# Side-chain swaps in a minibinder against a Reichenbachiellaceae TIR domain-containing protein

The target was a TIR domain-containing protein from Reichenbachiellaceae.

Target sequence: MIFYNPTDNDVLTKRIKYNPRSAFIMTQLGGAKTELLNDILSQLNSALNQNKIQFLDANSLVTGKDFLSKIWNLALSVPIGIAVLSETMQQTTVANIYYELGLMNALGKETVVIKTPNFKIPSDFIRTEYIKYDNSFGEKLESFLKQIFDQAEYYGVMADSLIAKPLLSIDYLRRAYLITQDDGYKNRAFEIINSNQFDEHTSMMVNSYFDL

Starting binder sequence: ETIEELEEEIEQVKEMIKSFKNMIKALENIDADDEERRDRQIEALRIFAGLLEKILKEMEEELEEMEAAQ

Backbone model:
Amino acid sequence: MIFYNPTDNDVLTKRIKYNPRSAFIMTQLGGAKTELLNDILSQLNSALNQNKIQFLDANSLVTGKDFLSKIWNLALSVPIGIAVLSETMQQTTVANIYYELGLMNALGKETVVIKTPNFKIPSDFIRTEYIKYDNSFGEKLESFLKQIFDQAEYYGVMADSLIAKPLLSIDYLRRAYLITQDDGYKNRAFEIINSNQFDEHTSMMVNSYFDL
Amino acid sequence: ETIEELEEEIEQVKEMIKSFKNMIKALENIDADDEERRDRQIEALRIFAGLLEKILKEMEEELEEMEAAQ
């Protein structure tokens, strides 16, 4: 699938360095955070660490000078997006989070919204999965993470069924590798690459998927 | 928050909306192999562009109020 960089309306032409097994945490970055927001972020960080998922936010990348291009590159590079929303946030903070979340959804990334109890979910979020911060938060967060890893296993099974379509098979293995960082998926993709006669440009593109 | 800060934030939100509209236009002009997936991507962009437009309108009203209070 071809996708455009949203900041300059160009077809994506630069190699993206992927961050396997990483989540883009989309939330308030500056200013005073409420105790409730800090509790959510602390529990989220603990759950991600327990599952060996890297916690990344907009401050996690070496910056270019263009904030929107930086957000674009981060969103493209990771498999998981987790928005954290609170009713105490300034409207510009909410706008930034909506932009990042919209981008992640448009890229087909696995997303969830965590919200404080009093944050009102817009009616437009009908198709967005959310988790309310309440007594069941930890269980629901772990269930979301399990669903993502189950999806990666499914991608591996799909790749096995696509012997006649090697580029599509490699794309499923890329998706599974991006979620899990499991070298088994990368090694299987190498076997398909080595078994087929791809032209030089196709080979370079496919190898870049795995930071080869 | 100062008037200058709010003006900068308004311009940033306008750029966000423009980027989503450009992505929609690009997706509409591609002969997509998976039209259902392409249409879902466009729908997501339209939904979030709409949310940003609502926030932008509120920010512009706030700016007018701050300027009138000067």

All structures and effects described here were predicted, and none was measured.

## Variant 1

Binder glutamate 9, which lay against target Thr92, was swapped to leucine, and serine 19, which hydrogen-bonded to target Tyr99, to phenylalanine. Predicted binding went down sharply. No reliable bound arrangement emerged; losing the serine's hydrogen bond may have contributed, but neither swap was isolated.

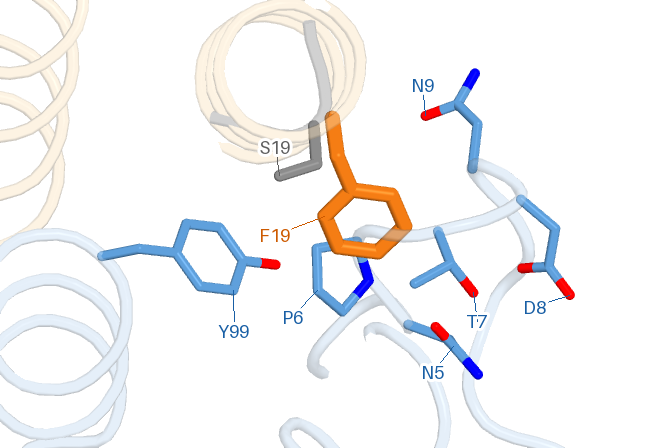
Serine 19 to phenylalanine near target Pro6 and Tyr99, overlaid on the earlier pose, with the old side chain gray, the new one orange and target residues blue. The close-ups each come from a single predicted structure, whose polar contacts are dashed; a bond that most other predictions lack is treated as absent in the text.

## Variant 2

Binder glutamate 9, beside target Thr92, went to arginine, and glutamate 15, which grazed target Leu68, to tryptophan. These swaps lowered predicted affinity. Arg9 still met Thr92, and Trp15 lay against target Pro6, Thr7 and Leu68, so the contacts did not explain the loss.

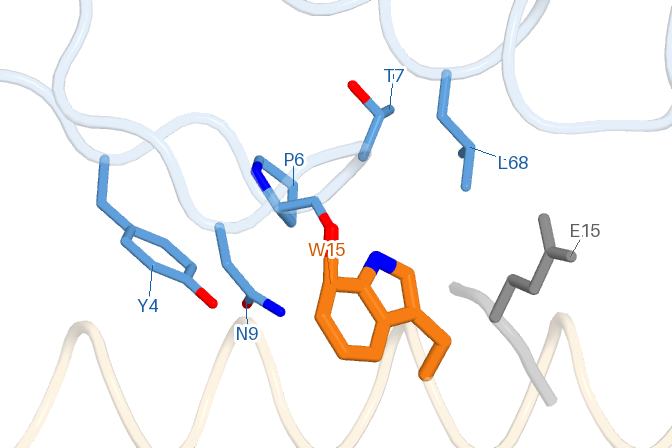
Glutamate 15 to tryptophan near target Pro6, Thr7 and Leu68.

## Variant 3

Binder glutamate 9, on target Thr92, was swapped to threonine, and glutamate 62, which brushed target Gln91, to leucine. Computed affinity showed a large decline from the starting design. The binder could not be placed with confidence, leaving the cause unresolved.

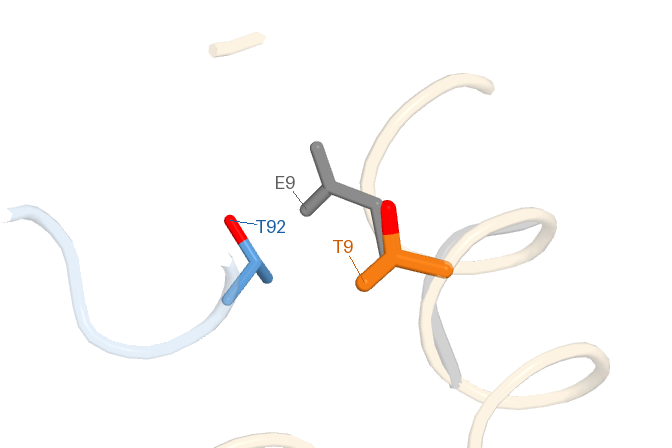
Glutamate 9 to threonine near target Thr92, overlaid on the earlier pose.

## Variant 4

Binder asparagine 22 went to leucine, alanine 26 to methionine and phenylalanine 48 to isoleucine. Asn22 had no lasting partner, Ala26 touched target Tyr4, and Phe48 sat among target Tyr98, Leu101, Gly102 and Phe125. Modelled binding fell steeply. Ile48 no longer reached Leu101, neither Leu22 nor Met26 held a contact, and binder Ile55 lost target Val94. Isoleucine plausibly underfilled the hydrophobic site, although the other swaps may also have mattered.

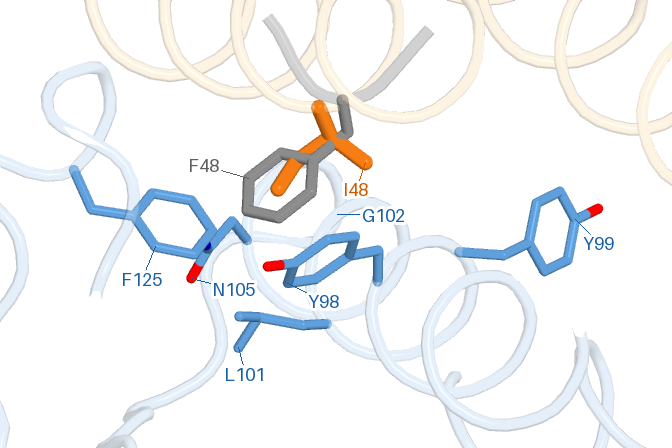
Phenylalanine 48 to isoleucine among target Tyr98, Leu101, Gly102 and Phe125.

## Variant 5

Binder methionine 16 went to phenylalanine, phenylalanine 20 to asparagine and leucine 45 to tryptophan. On the target, Met16 had touched Leu68, Asn96 and Tyr99; Phe20 had covered Tyr99, Gly102 and Leu103; and Leu45 had met Ala106. The combination reduced predicted affinity. Phe16 added target Phe67 and Ala95, and Trp45 added Trp72 and Leu103, but Asn20 kept only Tyr99. Lost nonpolar cover at position 20 may have outweighed these additions.

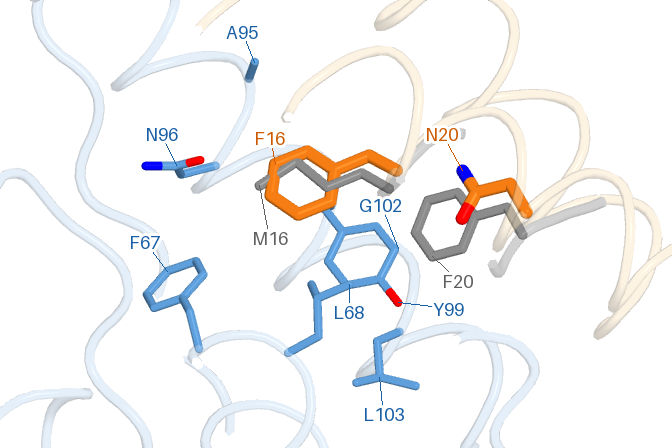
Methionine 16 to phenylalanine and phenylalanine 20 to asparagine near target Phe67, Tyr99 and Leu103.

## Variant 6

Binder methionine 16, against target Leu68, Asn96 and Tyr99, was swapped alone to isoleucine. Expected affinity dropped far below that of the starting design, and no dependable pose was found. Both residues are hydrophobic, so shape probably mattered: flexible, unbranched methionine may fit where isoleucine cannot.

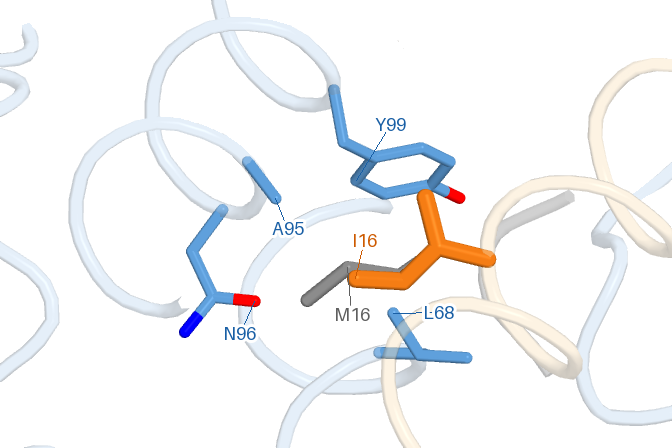
Methionine 16 to isoleucine near target Leu68, Ala95, Asn96 and Tyr99.

## Variant 7

Binder glutamine 12, in marginal contact with target Phe67 and Asn96, was swapped to histidine. Predicted binding went up, and the swap was carried forward. His12 rested on Phe67 and hydrogen-bonded to Asn96, while binder Met16 gained target Ala95. A flat ring bearing polar nitrogens probably suited these neighbouring aromatic and amide groups.

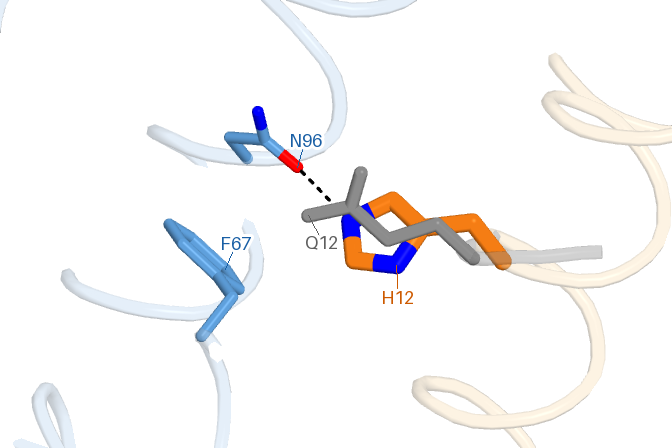
Glutamine 12 to histidine beside target Phe67 and Asn96.

## Variant 8

Binder leucine 51, which touched target Tyr98, Pro122, Asp124 and Phe125, went to isoleucine. This left modelled affinity about unchanged, and leucine was retained. Ile51 met the same residues, suggesting that this site tolerated either branching pattern.

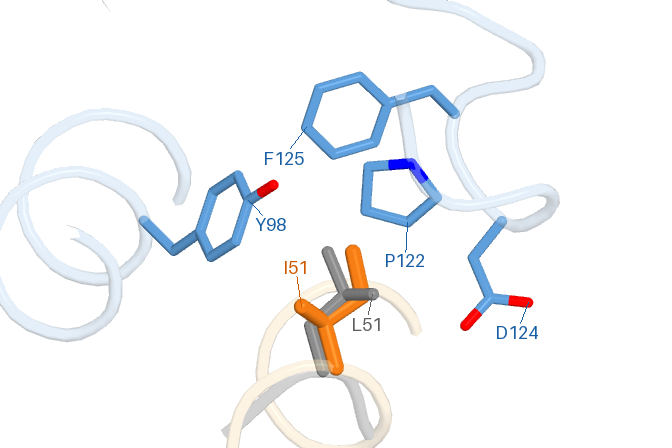
Leucine 51 to isoleucine among target Tyr98, Pro122, Asp124 and Phe125.

## Variant 9

Binder alanine 44 went to valine, isoleucine 47 to histidine and glutamate 58 to serine. Ala44 had touched target Asn105, Ile47 had lain on target Asp124, and Glu58 had hydrogen-bonded to target Gln91. Computed affinity improved over the best design so far, and all three swaps were kept.

Val44 added target Ala106, His47 hydrogen-bonded to the Asp124 backbone, and Ser58 preserved the bond to Gln91. Binder Ile55, Met59 and Glu62 also engaged Gln91, although Asp124 lost its contact with binder Leu51 and its salt bridge with Lys54. Fuller packing and the new hydrogen bonds probably helped, but no single swap could be credited.

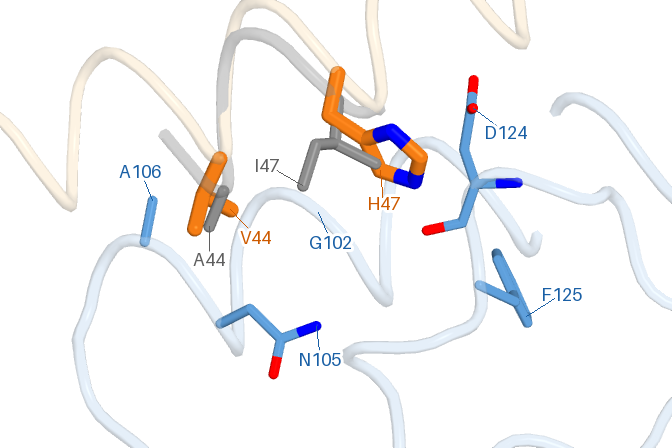
Alanine 44 to valine and isoleucine 47 to histidine near target Asn105, Ala106 and Asp124.

## Variant 10

Binder methionines 16 and 23 went to leucine, and phenylalanine 48 to glycine. On the target, Met16 had contacted Ala95, Asn96 and Tyr99; Met23 had met Thr7, Trp72 and Leu103; and Phe48 had occupied the site around Tyr98 and Phe125. Predicted binding weakened greatly, with no trustworthy pose. Glycine removes the ring and destabilizes helices, a plausible cause, though replacing Met16 could also have contributed.

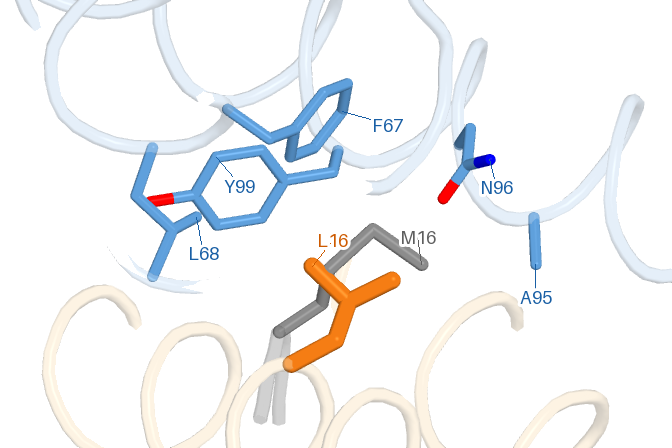
Methionine 16 to leucine near target Ala95, Asn96 and Tyr99.

## Variant 11

Binder glutamate 8 and lysine 18, neither in regular contact with the target, went to arginine, and glutamate 62, hydrogen-bonded to target Gln91, to threonine. The swaps cut expected affinity severely. The binder adopted a different pose, with Thr62 on target Leu162, Arg8 grazing target Tyr154 and Arg18 unengaged. Losing the Gln91 bond or adding net positive charge may have disfavored the earlier arrangement.

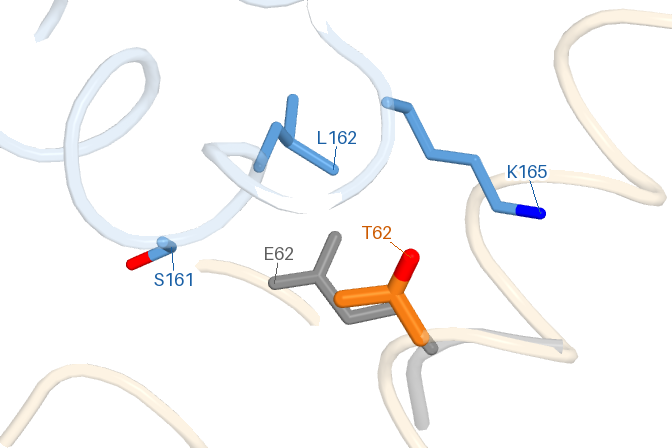
Glutamate 62 to threonine near target Ser161, Leu162 and Lys165, with the old binder overlaid on the new pose.

## Variant 12

Binder serine 19 went to glutamine, phenylalanine 20 to histidine and asparagine 22 to glutamate. Ser19 had hydrogen-bonded to target Tyr99, Phe20 had covered target Tyr99, Gly102 and Leu103, and Asn22 had lacked a stable partner. Modelled affinity declined steeply from the best design so far.

Gln19 hydrogen-bonded to target Trp72 and Tyr99, and His20 to the Tyr99 backbone, while Glu22 skimmed target Pro6. However, His20 missed Leu103, binder Val44 lost target Ala106, and binder Ile55 and Met59 lost target Gln91. Extra hydrogen bonds apparently did not compensate for poorer packing.

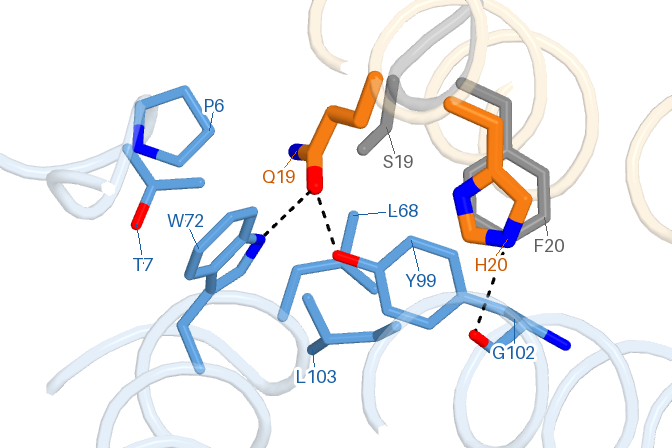
Serine 19 to glutamine and phenylalanine 20 to histidine near target Trp72, Tyr99 and Leu103.

## Variant 13

Binder arginine 37, close to the likewise positive target Arg175, went to glutamate, and leucine 45, on target Ala106, to phenylalanine. Predicted binding rose, and both swaps were carried forward. Phe45 reached target Phe3, Leu103 and Ala106, Glu37 lightly touched target Met1 and Ala106, and binder Arg40 gained hydrogen bonds to the backbone of target Asn105 and Ala106. Relief of charge repulsion, added contacts or both could account for the gain.

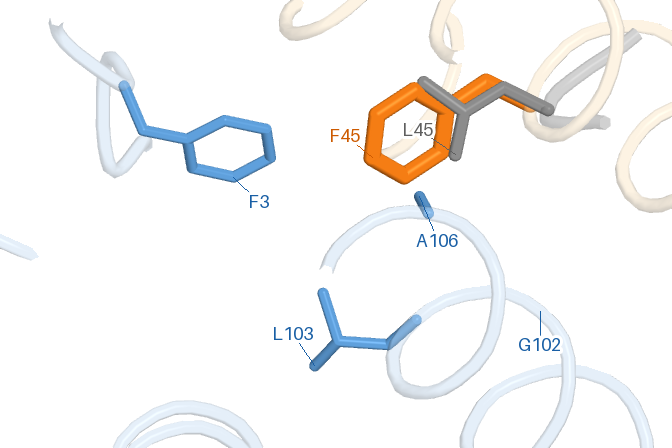
Leucine 45 to phenylalanine near target Phe3, Leu103 and Ala106.

## Variant 14

Binder leucine 27, which had no persistent target contact, went to proline. The swap kept computed affinity roughly level and was not adopted. Pro27 remained unengaged. Binder Asn29 met target Tyr4, Asp31 met target Met1, and Asp33 formed a salt bridge with target Arg175, while Gln41 lost its bond to the target Ala106 backbone. These shifts may have offset one another.

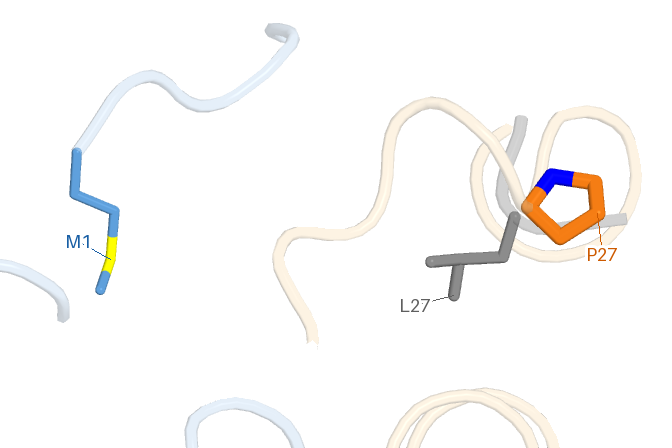
Leucine 27 to proline, shown with target Met1.

## Variant 15

Binder methionine 16, against target Leu68, Ala95, Asn96 and Tyr99, went to proline, and phenylalanine 45, against target Phe3, Leu103 and Ala106, back to leucine. Predicted affinity declined from the best design so far. Pro16 kept only Tyr99 and Leu45 only Ala106, and binder His12 lost target Phe67 and Asn96. Proline may have distorted the first helix, although its effect was not isolated.

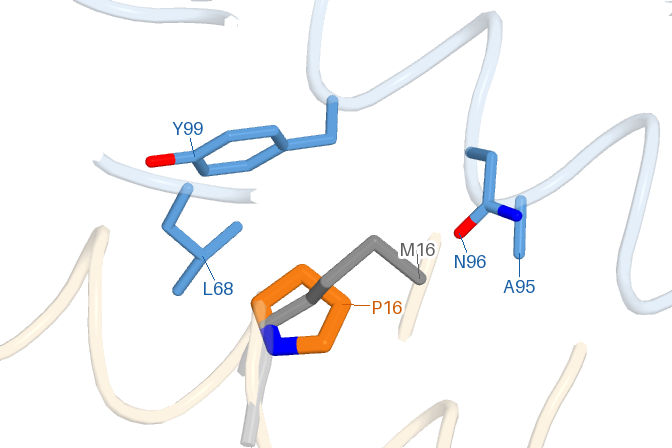
Methionine 16 to proline near target Leu68, Ala95, Asn96 and Tyr99.

## Variant 16

Binder phenylalanine 45, on target Phe3, Leu103 and Ala106, was swapped alone to threonine. Modelled binding stayed about the same, and phenylalanine was retained. Thr45 only brushed Ala106, but binder Met23 gained target Ile2 and Leu103, and binder Leu27 also reached Ile2. The ring thus appeared dispensable, perhaps because other residues compensated.

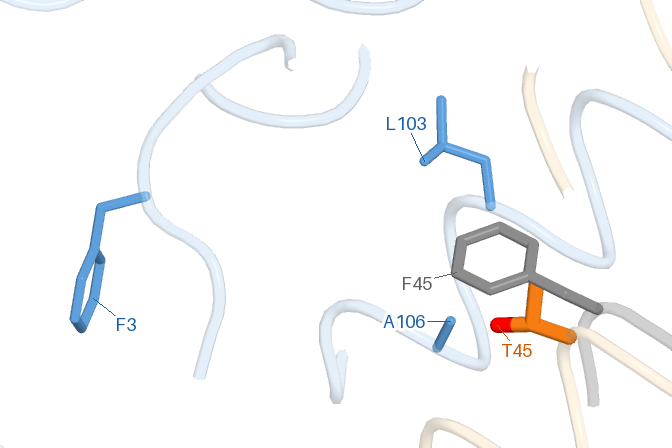
Phenylalanine 45 to threonine near target Phe3, Leu103 and Ala106.

## Final design and target preferences

The best design overall was variant 13, predicted to bind far better than the start, with a confidently modelled interface. It carried the new residues His12, Glu37, Val44, Phe45, His47 and Ser58.

Final binder sequence: ETIEELEEEIEHVKEMIKSFKNMIKALENIDADDEEERDRQIEVFRHFAGLLEKILKSMEEELEEMEAAQ

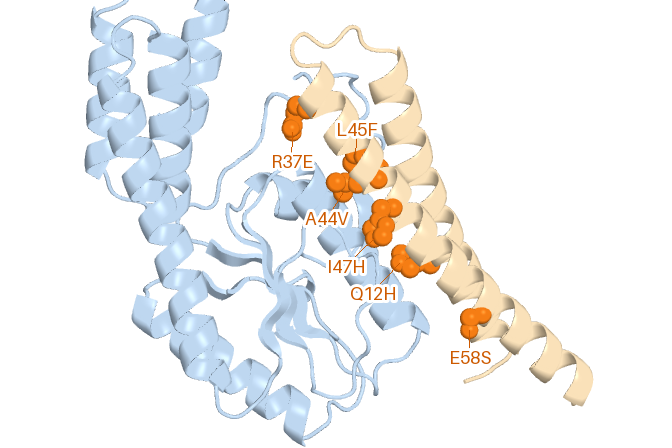
The final complex, with the target pale blue, the binder pale orange and side chains that differ from the start as orange spheres.

The predictions favored a hydrophobic face along the target helix bearing Tyr98 and Tyr99. Flexible methionine at binder position 16 had the most direct support, while the evidence for phenylalanine at 20 and 48 came from combined swaps. Aliphatic residues at 51, 52 and 55 completed this face, with either leucine or isoleucine accepted at 51.

Around that core, the models preferred histidine at 12, against target Phe67 and Asn96, and the combination of valine at 44, histidine at 47 and serine at 58. They also favored glutamate over arginine at 37 when introduced with phenylalanine at 45, although threonine then served about as well at 45.

The predictions argued against isoleucine at 16 and, less directly, against other replacements there, polar residues at 20 and smaller residues at 48. Every variant that replaced binder Glu9, Ser19 or Glu62 also lost predicted affinity, always alongside other swaps, so keeping these residues was the safer course.